A nanobody against ribosomal protein eL33 from Ignisphaera

The surface covered by this nanobody was a largely hydrophobic stretch of strands on large ribosomal subunit protein eL33 from Ignisphaera, with charged residues at its edges. Every structure here was computed, and every gain, loss or neutral effect is an estimate rather than a measurement.

Target: MIMQSKSNIVIGRILGYKRGGGRQYNNKVLIKVFIDSKNIHKLIGSKVIAKDSKDNTYNGKIVKIHSTKNTVAIAHFKPNIPGQLIGSTVSIFLLK

Starting nanobody: DVQLVESGGGLVNPGGSLRLSCAASGRISSDSLMGWFRQAPGKEREFVVAIIGKFIFHDAVSLEGRFTISRDNAKNTVYLQINSLRPEDTAVYYCASSRTRGGIITLDDDSFDYWGQGTLVTVSS

Modelled complex:
């Protein structure tokens, strides 16, 4: 099966790269997640897909919750997303 | 509020093809979930295929490659190309859309807020 035909999907938007200590961590991406805050912890471990305007696919994984109140998660992407994808929509595929 | 109007249905011979169109009006984001369902006589409405942004999701039957979804964001229109039509594809085809981005999307009737009135596809036997 090339496309996932039976998956629980959550939509998010790339906010930017994680920063700390005056540094930018290009492989750590902040994602605003459009889900009820009480459900955001279900996303940990979930696959994240981003696409650019040329249909190149960027694969990521939700690694932790940055803010439950603001529904922001941190994802690791490989390859790193380019800065032009900041503000773009992502699809998050719930495990299990 | 969103209005969806399907077109392109009709009577076709087995093995033929049809292209269905779904024109959307109102407030629809280019990243909104849009999809196609169908309902054969005496059966429940079933999911066929959906698109959200650049992501395409197929039901198992549509994954066989006979059903192709595409989207023209400039025209706010979604298309369904159906090839190699069979009598069992006879159904009313519905375009559907979701207004909200929030929540868990399951790709069934519960995930879609707006529905067109349908366009009939009849494949002669």
């Amino acid at each position: 099966m090339i496309m996932q035909s039976k998956s629980n999907i959550v939509i998010g938007r790339i906010l930017g790269y994680k920063r700390g200590g005056g540094r930018q961590y290009n492989n750590k991406v902040l994602i605003k997640v459009f889900i009820d805050s009480k459900n955001i912890h279900k996303l940990i471990g979930s696959k994240v897909i981003a696409k650019d305007s040329k249909d190149n696919t960027y694969n990521g994984k939700i690694v932790k919750i940055h803010s439950t109140k603001n529904t922001v998660a941190i994802a690791h992407f490989k390859p790193n997303i380019p800065g032009q994808l900041i503000g773009s929509t992502v699809s998050i595929f719930l495990l299990k | 509020d969103v209005q969806l109007v399907e077109s392109g249905g009709g009577l076709v011979n087995p093995g033929g093809s049809l292209r269905l169109s779904c024109a959307a009006s109102g407030r629809i984001s280019s990243d909104s979930l849009m999809g196609w369902f169908r309902q054969a006589p005496g059966k429940e409405r079933e999911f066929v295929v959906a698109i959200i942004g650049k992501f395409i999701f197929h039901d198992a039957v549509s994954l066989e490659g006979r059903f192709t979804i595409s989207r023209d964001n400039a025209k706010n229109t979604v298309y369904l190309q159906i090839n190699s039509l069979r009598p069992e594809d006879t159904a009313v085809y519905y375009c559907a859309s979701s207004r909200t981005r929030g929540g868990i999307i399951t790709l069934d009737d519960d995930s879609f807020d707006y529905w067109g009135q349908g366009t009939l596809v009849t494949v002669s036997s």

Numbering is sequential along each chain and follows no antibody scheme. At the start, the binder's CDR3 made backbone hydrogen bonds with target Ile9 and Phe34, CDR2 laid aromatic rings against the strands, and Asp31 in CDR1 hydrogen-bonded to target Thr89. Each variant was built on and compared with the best design so far, called the template.

1. Predicted binding of the target after Gly103Ser deteriorated. This CDR3 glycine had made a backbone hydrogen bond with target Phe34, and with serine the binder could not be placed reliably. Glycine can adopt conformations that other residues find costly, and the loop may have needed one here.

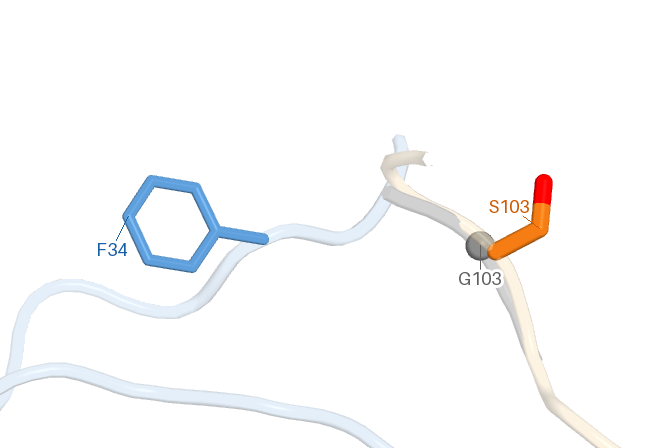
Gly103Ser beside target Phe34, with the old side chain in gray, the new one in orange and target residues in blue. Throughout, dashed lines are the polar contacts of just the one model drawn; a bond that most other predictions lack is treated as absent in the text.

2. When Thr106Pro was made in CDR3, predicted recognition of the target deteriorated sharply. The threonine had only grazed target Ser7 and Asn8, yet the variant had no dependable binding mode. Proline restricts the backbone and may have disturbed the hydrogen bond between neighboring Ile105 and target Ile9.

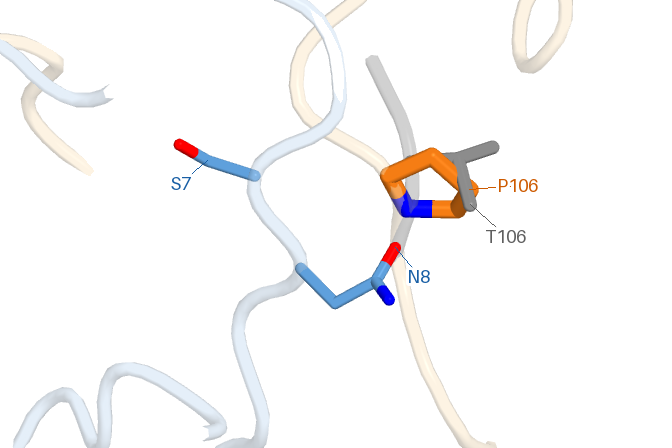
Thr106Pro near target Ser7 and Asn8.

3. Following Ile105Phe, the modelled complex was about equally stable. The phenylalanine kept the backbone bond and side-chain contact with target Ile9 and also reached Ile11, while binder Ile104 picked up target Val10. The extra hydrophobic contact brought no clear benefit, and the template stayed as it was.

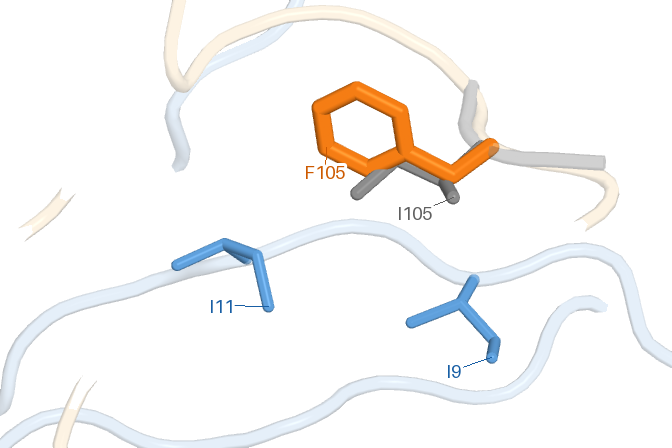
Ile105Phe with target Ile9 and Ile11.

4. Under Ile56Thr, Ile104Leu and Leu107Met together, computed binding was much worse. In CDR2, Ile56 had merely brushed target Met3. In CDR3, Ile104 had nestled among target Asn8, Ile35 and Leu94, and Leu107 had rested on Ile9. No convincing complex emerged. The CDR3 changes kept hydrophobicity but altered shape, which may have mattered, although no single change could be blamed.

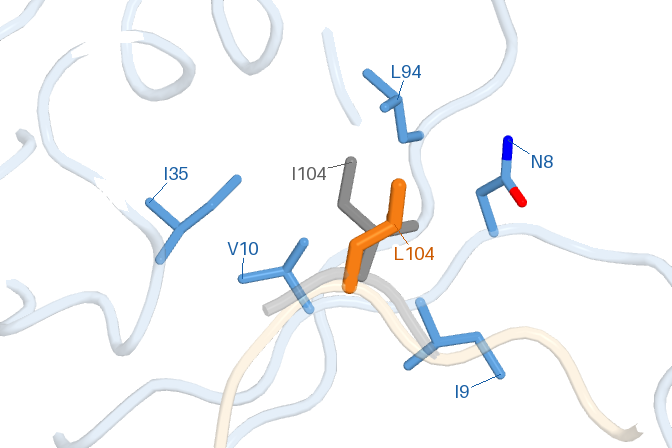
Ile104Leu among target Asn8, Ile9, Val10, Ile35 and Leu94.

5. Introducing Lys54Arg, Phe57Ile and Gly103Tyr gave far looser predicted binding. In CDR2, Lys54 had formed a salt bridge with target Asp55, and Phe57 had lain against target Ile9 and Phe93. The variant's position on the target was uncertain. Given the serine result, losing Gly103 was a plausible cause, but the other changes may have contributed.

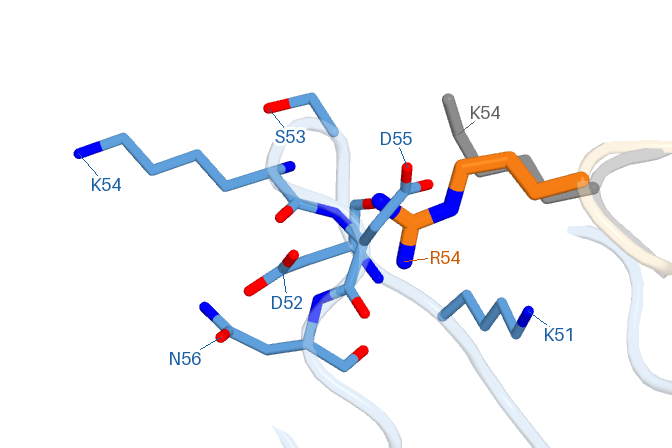
Lys54Arg near target Lys51, Asp52, Ser53 and Asp55, with the variant overlaid on the template's pose.

6. Binding after Ser32Trp, Lys54Gly and Arg101Thr was estimated to be essentially unchanged. Position 32 in CDR1 made no lasting contact with either side chain. Gly54 gave up the salt bridge, and Thr101 in CDR3 gave up arginine's contacts with target Ile11 and Phe34 along with its unfavorable proximity to target Arg13. Binder Asp59 gained a hydrogen bond to target Ser5. Gains and losses may have cancelled, and the template was retained.

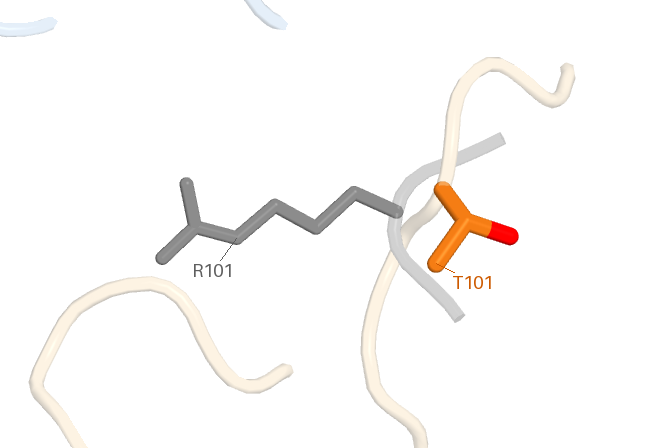
Arg101Thr, with the old binder overlaid on the new pose and no target residue close enough to draw.

7. Predicted binding after His58Tyr, Asp59Phe and Ile105Phe improved greatly, and this variant became the template. In CDR2, His58 and Asp59 had only skimmed the target around Ser5. Tyr58 now lay against target Met1, Met3, Ile9, Ser91 and Phe93 and hydrogen-bonded to Ser91, a good use of a ring with a polar tip. Phe59 made backbone hydrogen bonds with target Met1 and Met3, while Phe105 kept its backbone bond to Ile9 and rested on Ile11.

The binder also shifted: its Asp31 settled against target Phe34 and Thr89, its Phe55 left target Ile49 and Ser91 for Asp52, and its Phe57 left Ile9. Since Ile105Phe alone had been neutral, the CDR2 pair probably mattered most, though neither member was introduced alone.

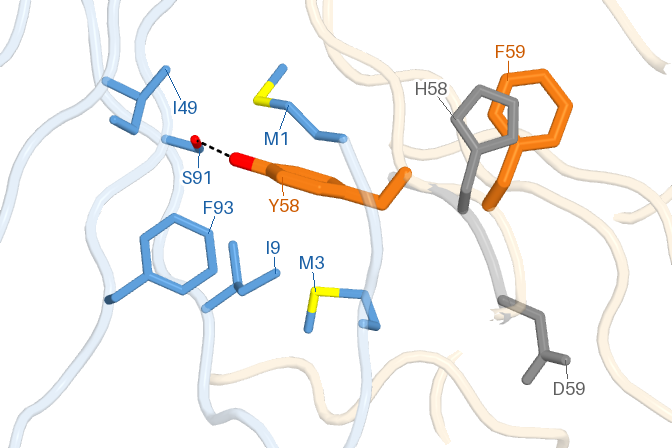
His58Tyr and Asp59Phe with target Met1, Met3, Ile9, Ile49, Ser91 and Phe93, with the old binder overlaid on the new pose.

8. When Ile104Lys was made, computed recognition of the target fell steeply. The isoleucine had sat against target Asn8, Ile35 and Leu94, and the lysine variant yielded no trustworthy pose. The likely reason was the cost of putting a charge into a mostly hydrophobic site.

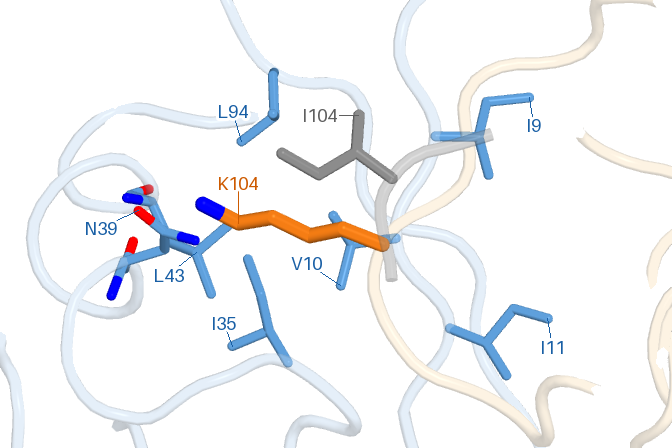
Ile104Lys near target Ile9, Val10, Ile11, Ile35 and Leu94, with the variant overlaid on the template's pose.

9. Following Phe105Leu, the complex was predicted to be less stable. Leucine preserved both the backbone bond to target Ile9 and the contact with Ile11, and binder Ile56 gained a contact with target Ser91. The contacts did not explain the decline.

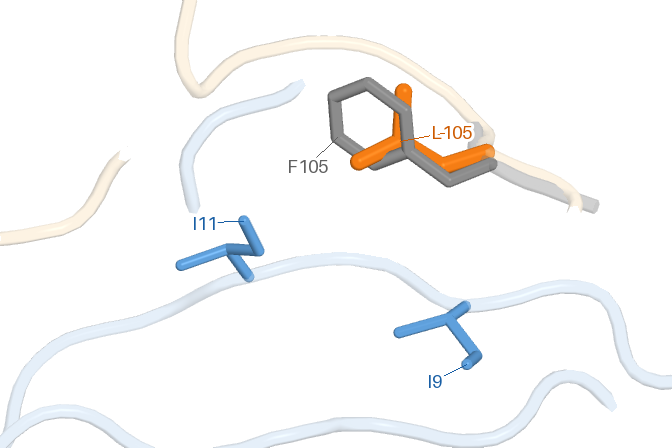
Phe105Leu with target Ile9 and Ile11.

10. Under Gly53Glu in CDR2, modelled binding was worse. The glycine had hardly reached target Thr89, whereas glutamate hydrogen-bonded to it and formed a salt bridge with target Arg13. CDR3 gained contacts with target Asn8, Ile9 and Val10 as well. However, binder Asp31 lost its hold on Thr89 and Phe34, so the new acid seems to have competed with one already well placed.

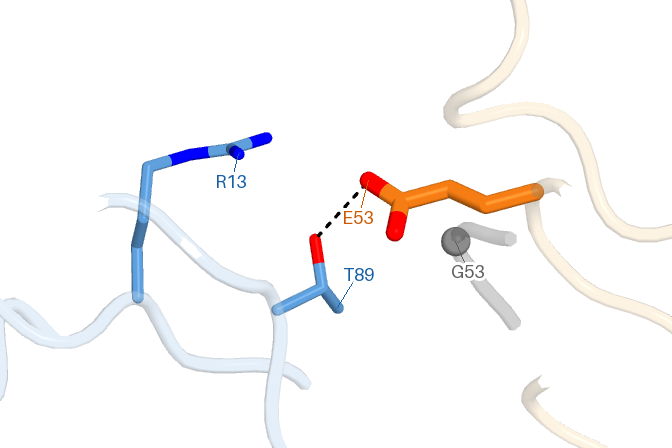
Gly53Glu with target Arg13 and Thr89.

11. Introducing Phe59Glu gave much looser computed binding. The backbone bonds to target Met1 and Met3 gave way to a hydrogen bond with Ser5, and the binder moved. Its Asp31 no longer rested on target Phe34 and Thr89, and its Phe55 slid from target Asp52 to Ile49, Thr89 and Val90. Although phenylalanine had bonded through its backbone, the side chain apparently helped determine how the loop met the target's N-terminus.

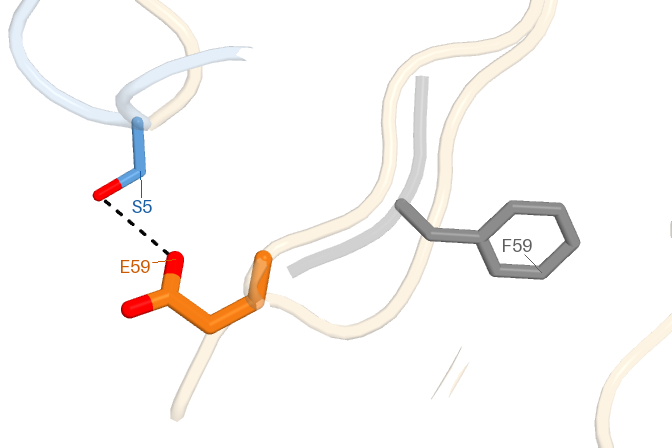
Phe59Glu with target Ser5, with the old binder overlaid on the new pose.

12. Binding after Gly103Met was estimated to be greatly reduced. Methionine only brushed target Ile9 and Phe34, and the backbone bond to Phe34 passed to binder Gly102. New contacts from binder Ile104 to target Val10 and from Phe105 to Ile9 did not compensate. As with serine, the loop seemed to accommodate a side chain here poorly.

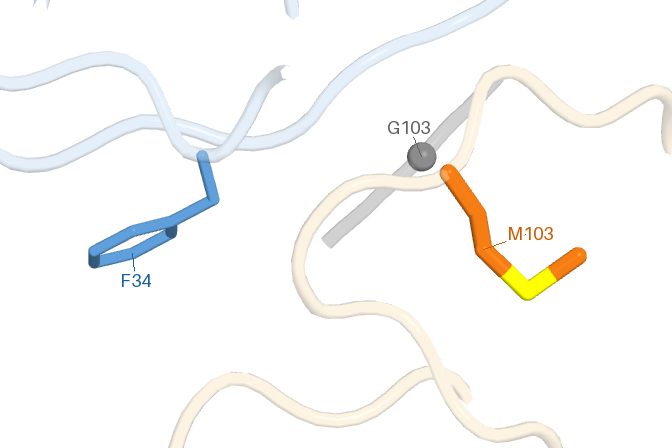
Gly103Met beside target Phe34.

13. Predicted binding after Gly53Lys, Phe59Asp and Phe105Ile deteriorated severely. Lys53 leaned on target Thr89, Asp59 traded the N-terminal backbone bonds for a hydrogen bond to target Ser5, and Ile105 kept its backbone bond but rested on target Ile9 instead of Ile11. The binder shifted, and its Asp31 lost a salt bridge with target Arg13, the contact with Phe34 and the hydrogen bond to Thr89. This echoed both Gly53Glu and Phe59Glu, but the effects could not be separated.

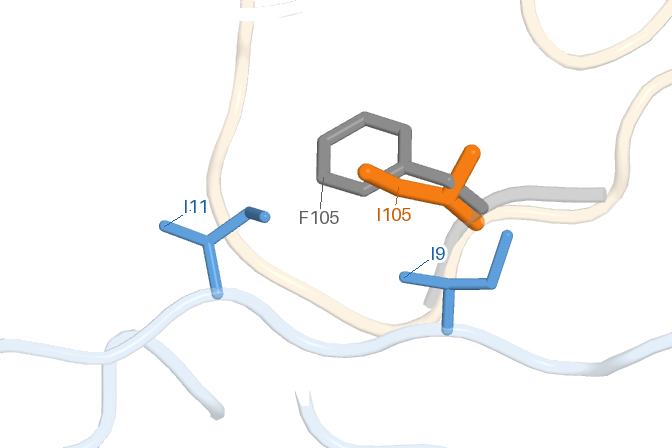
Phe105Ile with target Ile9 and Ile11.

14. When Phe57Tyr was made, predicted recognition of the target improved, and this variant became the template. Since the shift in variant 7, the ring had been only lightly in touch with target Met1 and Asp55. Tyrosine hydrogen-bonded to that aspartate, so the added hydroxyl probably supplied a useful polar contact while preserving the ring's shape.

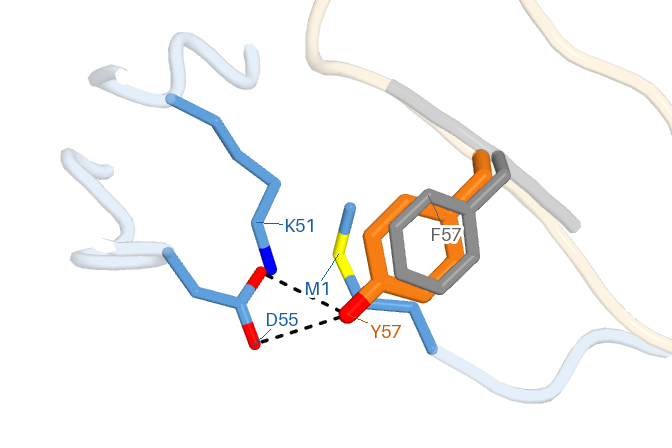
Phe57Tyr with target Met1, Lys51 and Asp55.

15. Following Phe55Arg in CDR2, the computed complex was about as stable as before, and the change was not kept. Both side chains lay along target Lys51, Asp52 and Ser53. This polar edge seemed to accept the long arginine chain as readily as a ring, and no salt bridge appeared.

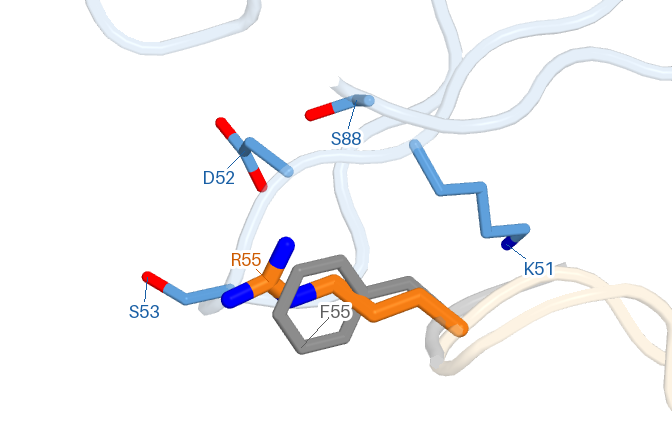
Phe55Arg with target Lys51, Asp52, Ser53 and Ser88.

16. Under Leu107Ile, predicted binding was far worse. Leucine had contacted both target Met3 and Ile9, whereas isoleucine kept Ile9, lost Met3 and made a backbone bond to Ser5. The binder moved, with its Phe55 leaving target Asp52 for Met1, Ile49 and Ala50, and its Asp31 lifting away from target Phe34 and Thr89. Branching closer to the backbone may have made isoleucine a poor fit beside the target's N-terminus.

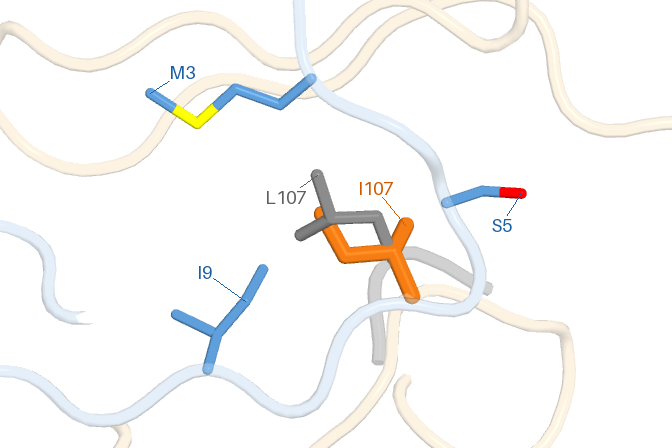
Leu107Ile with target Met3, Ser5 and Ile9.

The best design was variant 14, carrying Phe57Tyr, His58Tyr, Asp59Phe and Ile105Phe. It had a confidently modelled interface and was predicted to bind far better than the starting nanobody.

Final nanobody: DVQLVESGGGLVNPGGSLRLSCAASGRISSDSLMGWFRQAPGKEREFVVAIIGKFIYYFAVSLEGRFTISRDNAKNTVYLQINSLRPEDTAVYYCASSRTRGGIFTLDDDSFDYWGQGTLVTVSS

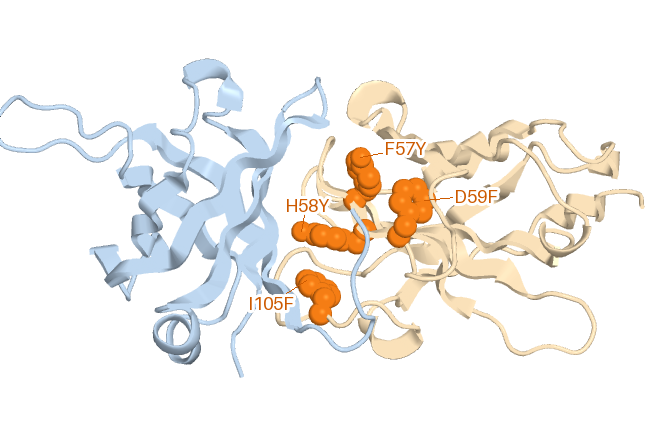
The whole final complex, with the target in pale blue, the binder in pale orange and the side chains that differ from the start as orange spheres.

Against this target, the predictions favored a binder that held both the hydrophobic strands and the N-terminus. In CDR3, that meant Gly103 for the backbone bond to target Phe34, hydrophobic Ile104 against target Ile35 and Leu94, and Leu107 spanning target Met3 and Ile9. At binder position 105, phenylalanine outperformed leucine, though it had only matched isoleucine in the starting design.

In CDR2, they favored aromatic residues: Tyr57 bonding to target Asp55, Tyr58 covering target Met1, Met3 and Phe93 while bonding to Ser91, and Phe59 with its backbone paired to the target's N-terminus. Binder position 55 accepted either phenylalanine or arginine. Asp31 in CDR1 addressed target Arg13, Phe34 and Thr89, and several variants with weaker predicted binding disturbed it.

The predictions argued against replacing Gly103, and against a charge at binder position 53, an acid at 59, lysine at 104, proline at 106 or isoleucine at 107. A new salt bridge or hydrogen bond did not help when it came at the expense of established contacts.